The target was the N-terminal domain of a gammaproteobacterial glutathione S-transferase: MATSPQNPAVVTRDDQEQEQVDRETDNLALYYYDTCPFCIRVLRTIERLRLKIELRDIRRVPAYREQLLQGGGSSTVPCLLIQKDDGSLDWLYESDAIMGYLEDRFA

The starting design was a 94-residue minibinder: SIYDRELDELARELLAVANQLLARPGVSEDNVRVLQLLRRILSEFREGLRRGTVSRDEKEETIRELKNHVIFLRQELPISEEQERVFRKIMAVQ

A model of the two together, with the target as the first chain:
């Protein structure tokens, strides 16, 4: 039985911990498109961390591209939208930064 | 056209690089997914070029996608000098 030598283990949580994580990801959305290799890295991190994050495909839904451009200032993907407690929005670009944020918060 | 034939040859060379990279031991599952996506993009592009069914806009979009994959692969995997030569050709396409 072979394991992938370069993939970190999928996070394991009990049901109560997972319910809390699922509530804590309500403030997150990822802008992406499915043929973007940098987006694939972020999507794999979301899967490994067992996060439920809203996915907004900018090529299938043109309104998402407009949201990204108007709100974040660039149509570049991946971009993680973070709604903060005061209702303000943080638009986090760059796959490495997004992965670092998710790992720091949810690993 | 001559341009389409040149693009098809470049796509063939990049497809060969993707296959070489997939054949290495220890390629991560994430990178396998990216390389297999790249192979699919290239196979479809080559089919369209040979049939004459790829518009100018579609060529430009596909070239941008291939350049993004080249940038990604340079960051993620060790790349041989022969493979880098192919990457430089892709990055130079107008």
């Amino acid at each position: 039985m072979a394991t992938s030598p370069q993939n970190p283990a999928v996070v394991t949580r009990d049901d109560q911990e997972q319910e809390q994580v699922d509530r804590e990801t309500d403030n997150l959305a990822l802008y992406y498109y499915d043929t973007c290799p940098f987006c694939i890295r972020v999507l794999r991190t979301i899967e490994r961390l067992r996060l439920k994050i809203e996915l907004r495909d900018i090529r299938r839904v043109p309104a998402y591209r407009e949201q990204l451009l108007q709100g974040g200032g660039s149509s570049t993907v991946p971009c993680l939208l973070i709604q903060k407690d005061d209702g303000s929005l943080d638009w986090l670009y760059e796959s490495d930064a997004i992965m670092g944020y998710l790992e720091d918060r949810f690993a | 056209s001559i341009y389409d034939r040149e693009l098809d040859e470049l796509a063939r060379e990049l497809l060969a690089v993707a296959n070489q990279l997939l054949a290495r031991p220890g390629v991560s599952e994430d990178n396998v997914r990216v390389l297999q996506l790249l192979r699919r993009i290239l196979s479809e592009f080559r089919e369209g070029l040979r049939r004459g069914t790829v518009s100018r806009d579609e060529k430009e979009e596909t070239i941008r996608e291939l350049k993004n994959h080249v940038i990604f692969l340079r960051q993620e995997l060790p790349i041989s000098e022969e493979q880098e030569r192919v990457f430089r050709k892709i990055m130079a396409v107008q």

The site on the target combined a largely nonpolar patch, formed by the helical residues P37, F38 and I40, with the adjoining loop residues Y33, T35 and C36. It also included the helical arginines R41, R44 and R48, along with N7 and R59 in loops. The binder faced this surface mainly with its second and third helices. Every effect on binding described here came from a computed assessment of modelled structures, with nothing measured experimentally.

The first step was E65Y, in the binder's third helix, where the glutamate hydrogen-bonded to target T35 and formed a salt bridge with R59. Predicted affinity fell sharply. The variant could not be placed reliably on the target, so there were no new contacts to inspect, but an aromatic ring may have been too bulky beside this loop.

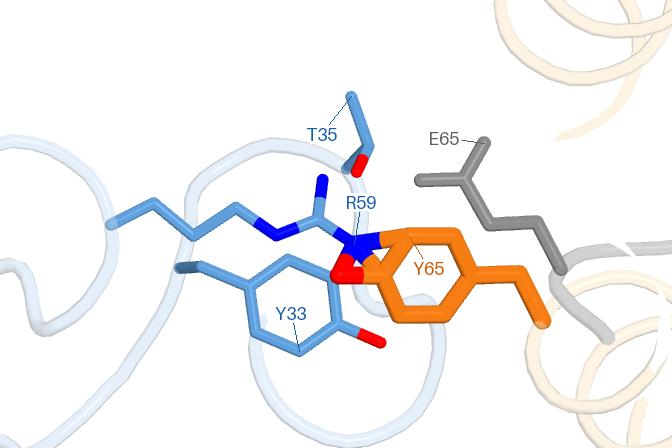
E65Y near target Y33, T35 and R59, with the old side chain in gray, the new one in orange and target residues in blue. Here and below, any dashes link polar atoms that lie close in one sampled model; the text counts only contacts that most of the models share.

G26Q added a side chain to a binder loop glycine whose contact was a backbone hydrogen bond to target Q6. Predicted affinity was essentially unchanged, and the starting design remained the parent. Glutamine kept the same bond, as one might expect of an interaction that needs no side chain.

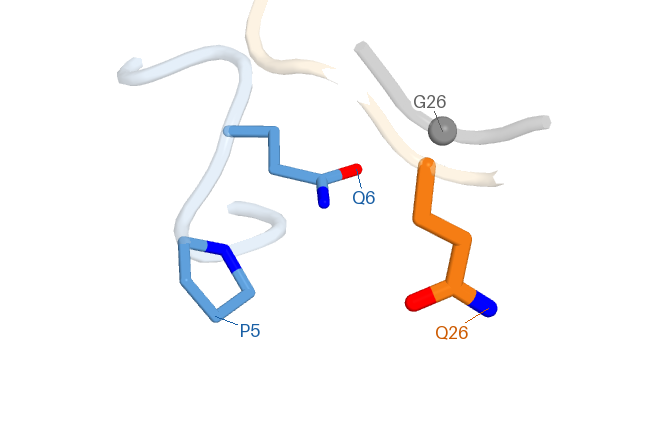
G26Q beside target P5 and Q6.

In the third helix, I71R put a long, charged residue in place of an isoleucine that only grazed target F38. This made little difference to predicted affinity and was not kept. The arginine found no consistent partner, suggesting a position at the margin of the interface.

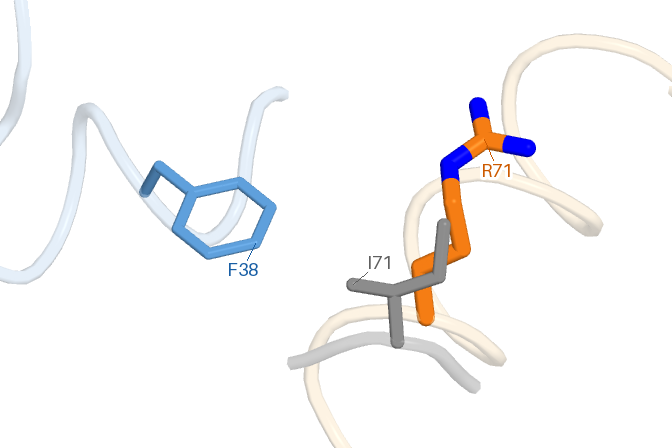
I71R with target F38.

Its neighbour, binder F72, lay against target P37, F38 and R41, and the next step was F72K. A large decrease in predicted affinity followed, and no dependable binding mode emerged. Lysine probably could not replace the broad nonpolar face of the ring, and it would also have brought a positive charge close to target R41.

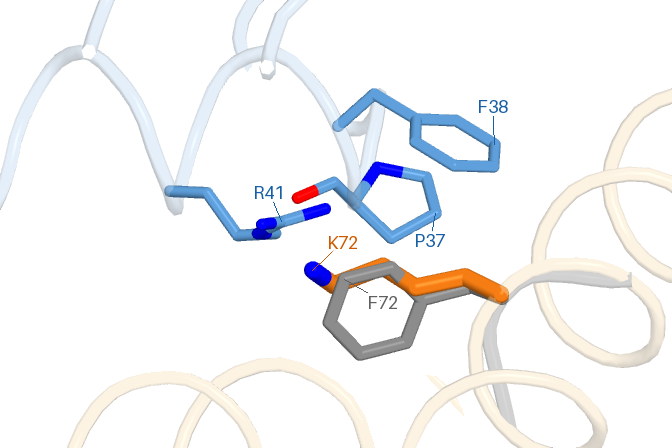
F72K laid onto the parent's pose, with target P37, F38 and R41.

E65N returned to the binder glutamate that engaged target T35 and R59, making it shorter and neutral. Predicted affinity increased, and this variant became the parent. The salt bridge was gone, but asparagine rested against T35 and hydrogen-bonded to it, including to its backbone. A compact amide fitted to the loop was apparently worth more here than the charge pair.

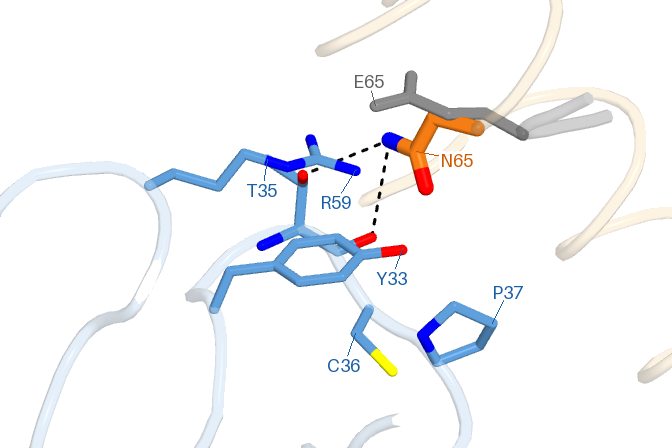
E65N among target Y33, T35, C36, P37 and R59.

On the second helix, L37N made a polar residue of a leucine that leaned on target T35 and I40. The substitution lowered predicted affinity and was dropped. Asparagine retained only a glancing contact with I40, so the likely cost was the loss of nonpolar packing, with no hydrogen bond to compensate.

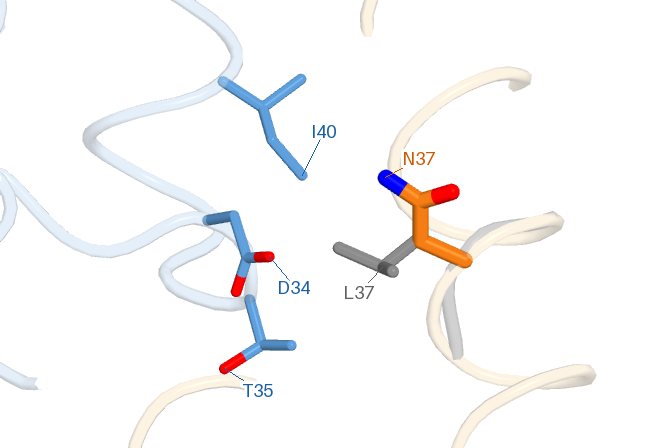
L37N facing target D34, T35 and I40.

D30Y, earlier in the same helix, replaced an aspartate that lay against target R44 and formed a salt bridge with it. Predicted affinity dropped steeply, and the modelled complex became too uncertain to interpret. Removing the negative charge beside an arginine was plausibly part of the cause, perhaps compounded by the bulk of the ring.

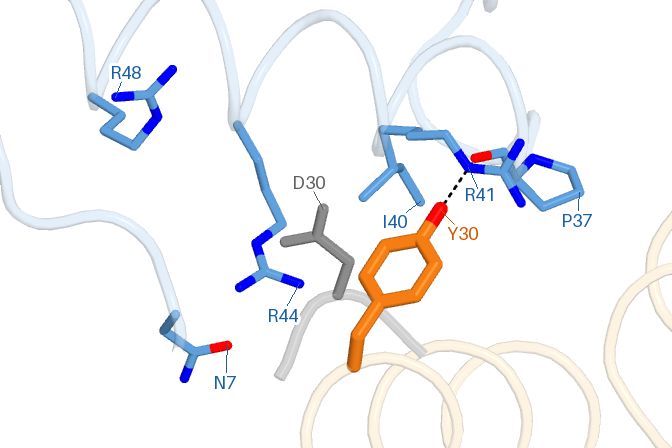
D30Y with target N7, P37, I40, R41, R44 and R48.

Binder V34 sat on target P37 and I40, and V34I enlarged it by a single carbon. Predicted affinity rose, so I34 was carried forward with N65. The isoleucine touched the same target residues and presumably filled the space over them more completely, which can improve a hydrophobic contact without adding a partner.

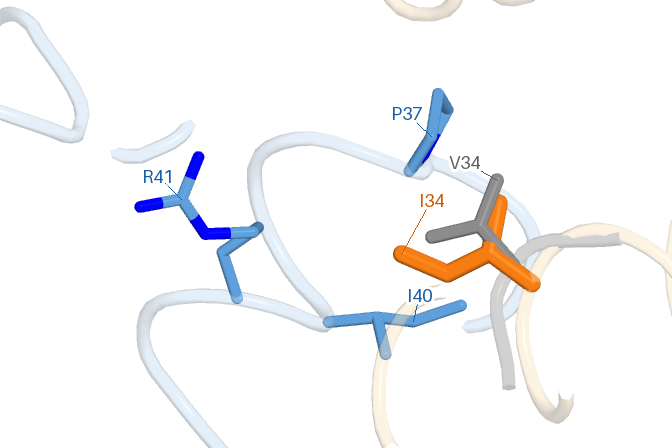
V34I against target P37, I40 and R41.

I34K then put a charged side chain at that same contact with target P37 and I40. The result was a severe loss of predicted affinity, and isoleucine stayed. No convincing arrangement of the complex was found. Burying an amino group against proline and isoleucine would strip it of water while offering little in return, which was the likely difficulty.

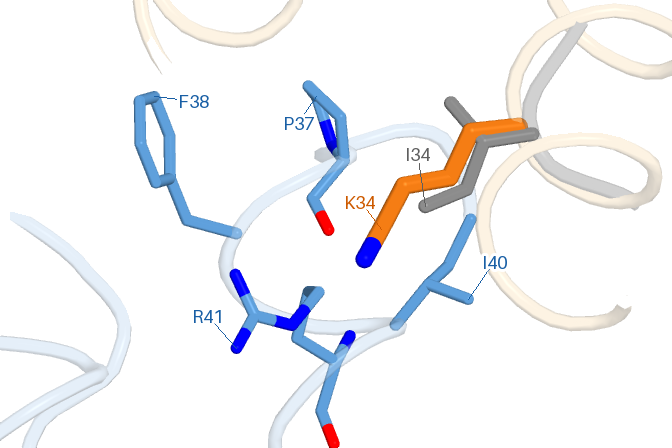
I34K superimposed on the parent's pose, with target P37, F38, I40 and R41.

S28Q lengthened a binder loop serine that brushed target Q6 and N7. Predicted affinity stayed about level, and the parent was retained. Glutamine made similarly faint contacts, now with P5 and N7, so this side chain seemed to contribute little in either form.

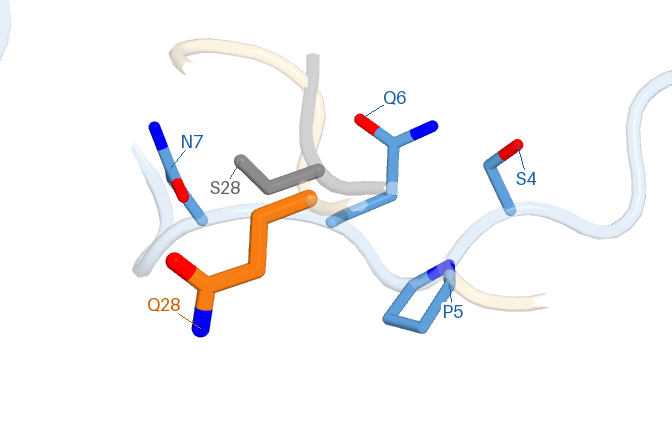
S28Q alongside target S4, P5, Q6 and N7.

In the current parent, binder I71 rested on target F38, and I71Y placed an aromatic ring there. There was no appreciable change in predicted affinity, and the substitution was set aside. Tyrosine also lay against F38, while binder L37 picked up contact with target I40. Together with the arginine variant, this suggested that position 71 tolerated quite different side chains.

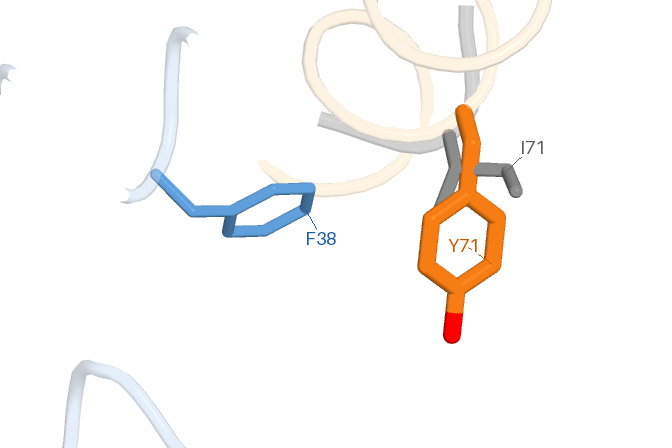
I71Y next to target F38.

N65Y replaced the binder asparagine, which by then hydrogen-bonded to target Y33 and T35. Predicted affinity decreased greatly, so N65 remained. Tyrosine made contact with both residues but lost the hydrogen bonds, and a new contact between binder I34 and target R41 did not compensate. As with E65Y, the ring appeared a poor substitute for a smaller polar group able to bond to the loop.

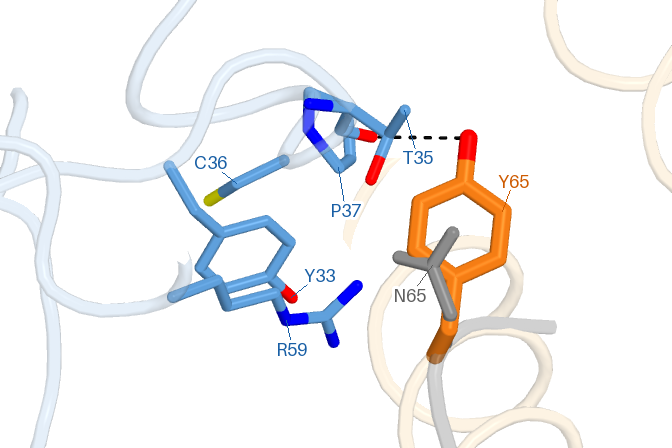
N65Y among target Y33, T35, C36, P37 and R59.

R33V shortened and neutralized a second-helix arginine that lay against target R44, with their like charges close together. This raised predicted affinity and gave a new parent. Valine only skimmed target I40 and R44, so the gain probably came from relieving repulsion. The packing the arginine had supplied seemed not to have been worth its electrostatic cost.

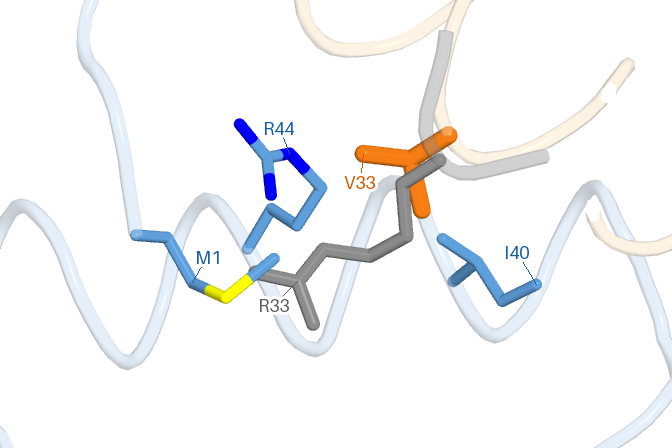
R33V with target M1, I40 and R44.

Next came L37V, at the binder leucine that in this parent was in contact with target T35. An increase in predicted affinity followed, and V37 was kept. Valine met both T35 and I40, and binder N65 gained packing against target Y33. The smaller side chain may have let the helices settle more closely while, unlike asparagine, keeping the contact nonpolar.

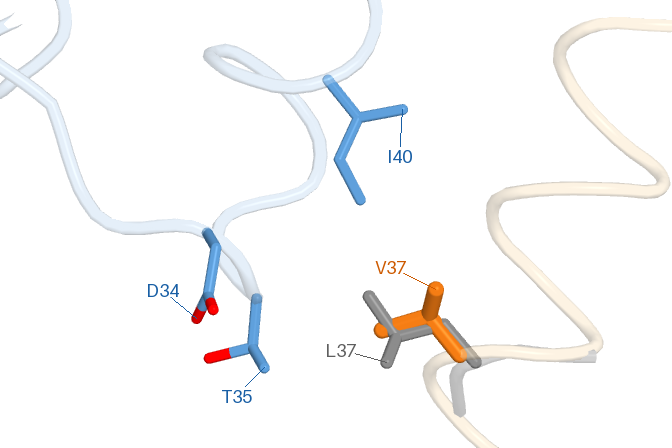
L37V facing target D34, T35 and I40.

D30Q put a neutral amide in place of the binder aspartate, which now lay against target R44 and formed salt bridges with R44 and R48. Predicted affinity went down, and D30 was retained. Glutamine touched R41 and R44 but could not pair with their charges. The salt bridges from binder E29 to target R44 and from binder E76 to target R41 also disappeared. Taken with D30Y, this pointed to a need for negative charge at position 30.

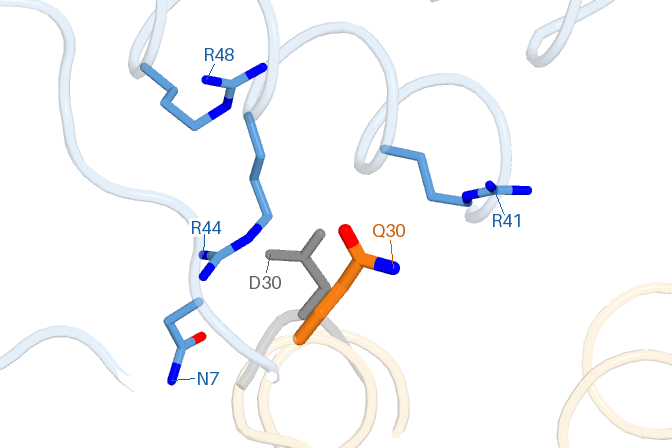
D30Q near target N7, R41, R44 and R48.

E76Q neutralized the third-helix glutamate that formed a salt bridge with target R41. Predicted affinity hardly moved, leaving the parent in place. Glutamine kept only a light touch on R41, so this bridge appeared dispensable, perhaps because an exposed ion pair gains little over the same charges surrounded by water.

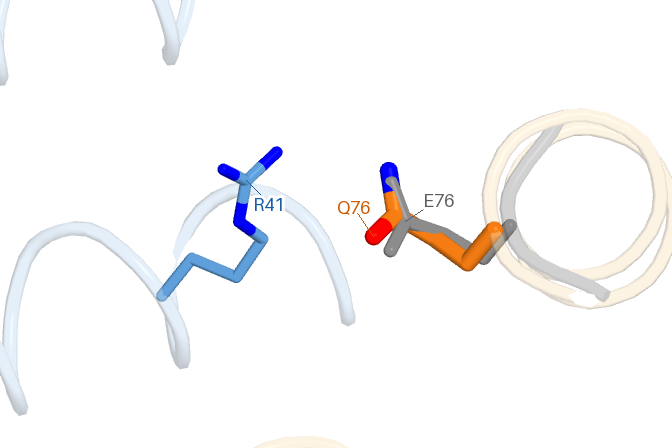
E76Q beside target R41.

H69Y exchanged one ring for another in the third helix, where the histidine hydrogen-bonded to the backbone of target T35 and rested on P37. Predicted affinity was much the same, and histidine stayed. Tyrosine preserved both interactions and added packing against T35, while binder N68 gained contact with target P37. The contacts did not explain why these additions brought no benefit.

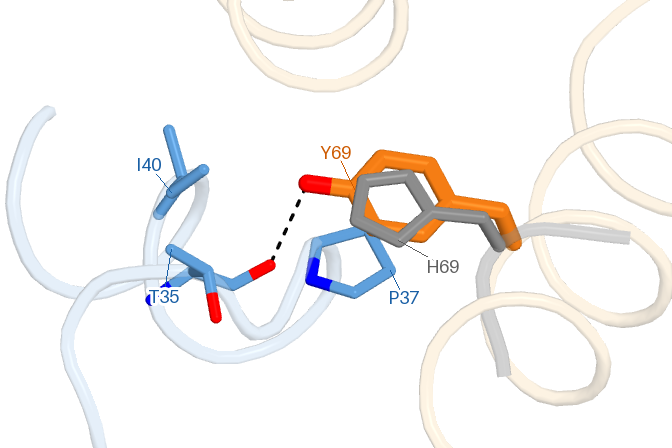
H69Y with target T35, P37 and I40.

The best design overall was R33V+V34I+L37V+E65N, with a confidently modelled interface and a predicted affinity far above that of the start: SIYDRELDELARELLAVANQLLARPGVSEDNVVILQVLRRILSEFREGLRRGTVSRDEKEETIRNLKNHVIFLRQELPISEEQERVFRKIMAVQ

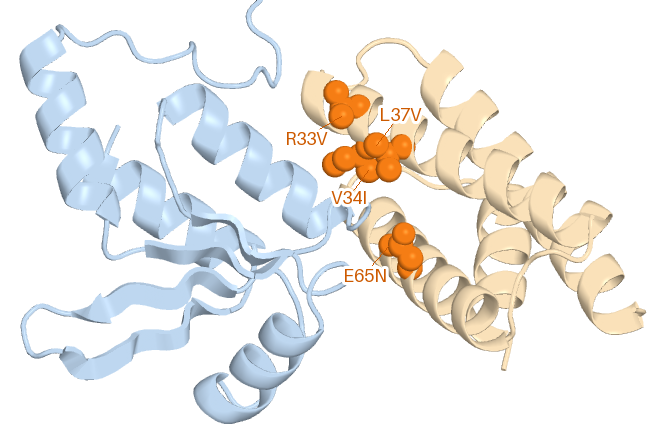
The whole final complex, with the target in pale blue, the binder in pale orange and the side chains that differ from the start as orange spheres.

Taken together, the predictions favored a binder that covered the target's nonpolar patch with well-fitted hydrophobic side chains: isoleucine at binder position 34 over P37 and I40, valine at 37 against T35 and I40, and phenylalanine at 72 across P37, F38 and R41. Fit seemed to matter more than size, since position 34 preferred the larger of its aliphatic residues and position 37 the smaller. At the target's Y33 and T35, they favored a compact hydrogen-bonding asparagine at binder position 65, accompanied in the model by binder I41, N68 and H69, with tyrosine also accepted at 69.

Facing target R44 and R48, the predictions favored aspartate at binder position 30 and a small, uncharged residue at 33. Binder E29 and E61 paired with target R44 and R59, and binder Q75 lay on target F38, though none of these was varied. Binder positions 26, 28, 71 and 76 were indifferent to the substitutions tried. The features to avoid in the binder, by these predictions, were lysine at 34 or 72, a polar amide at 37, a bulky ring at 65, loss of the acid at 30, and a positive charge beside target R44.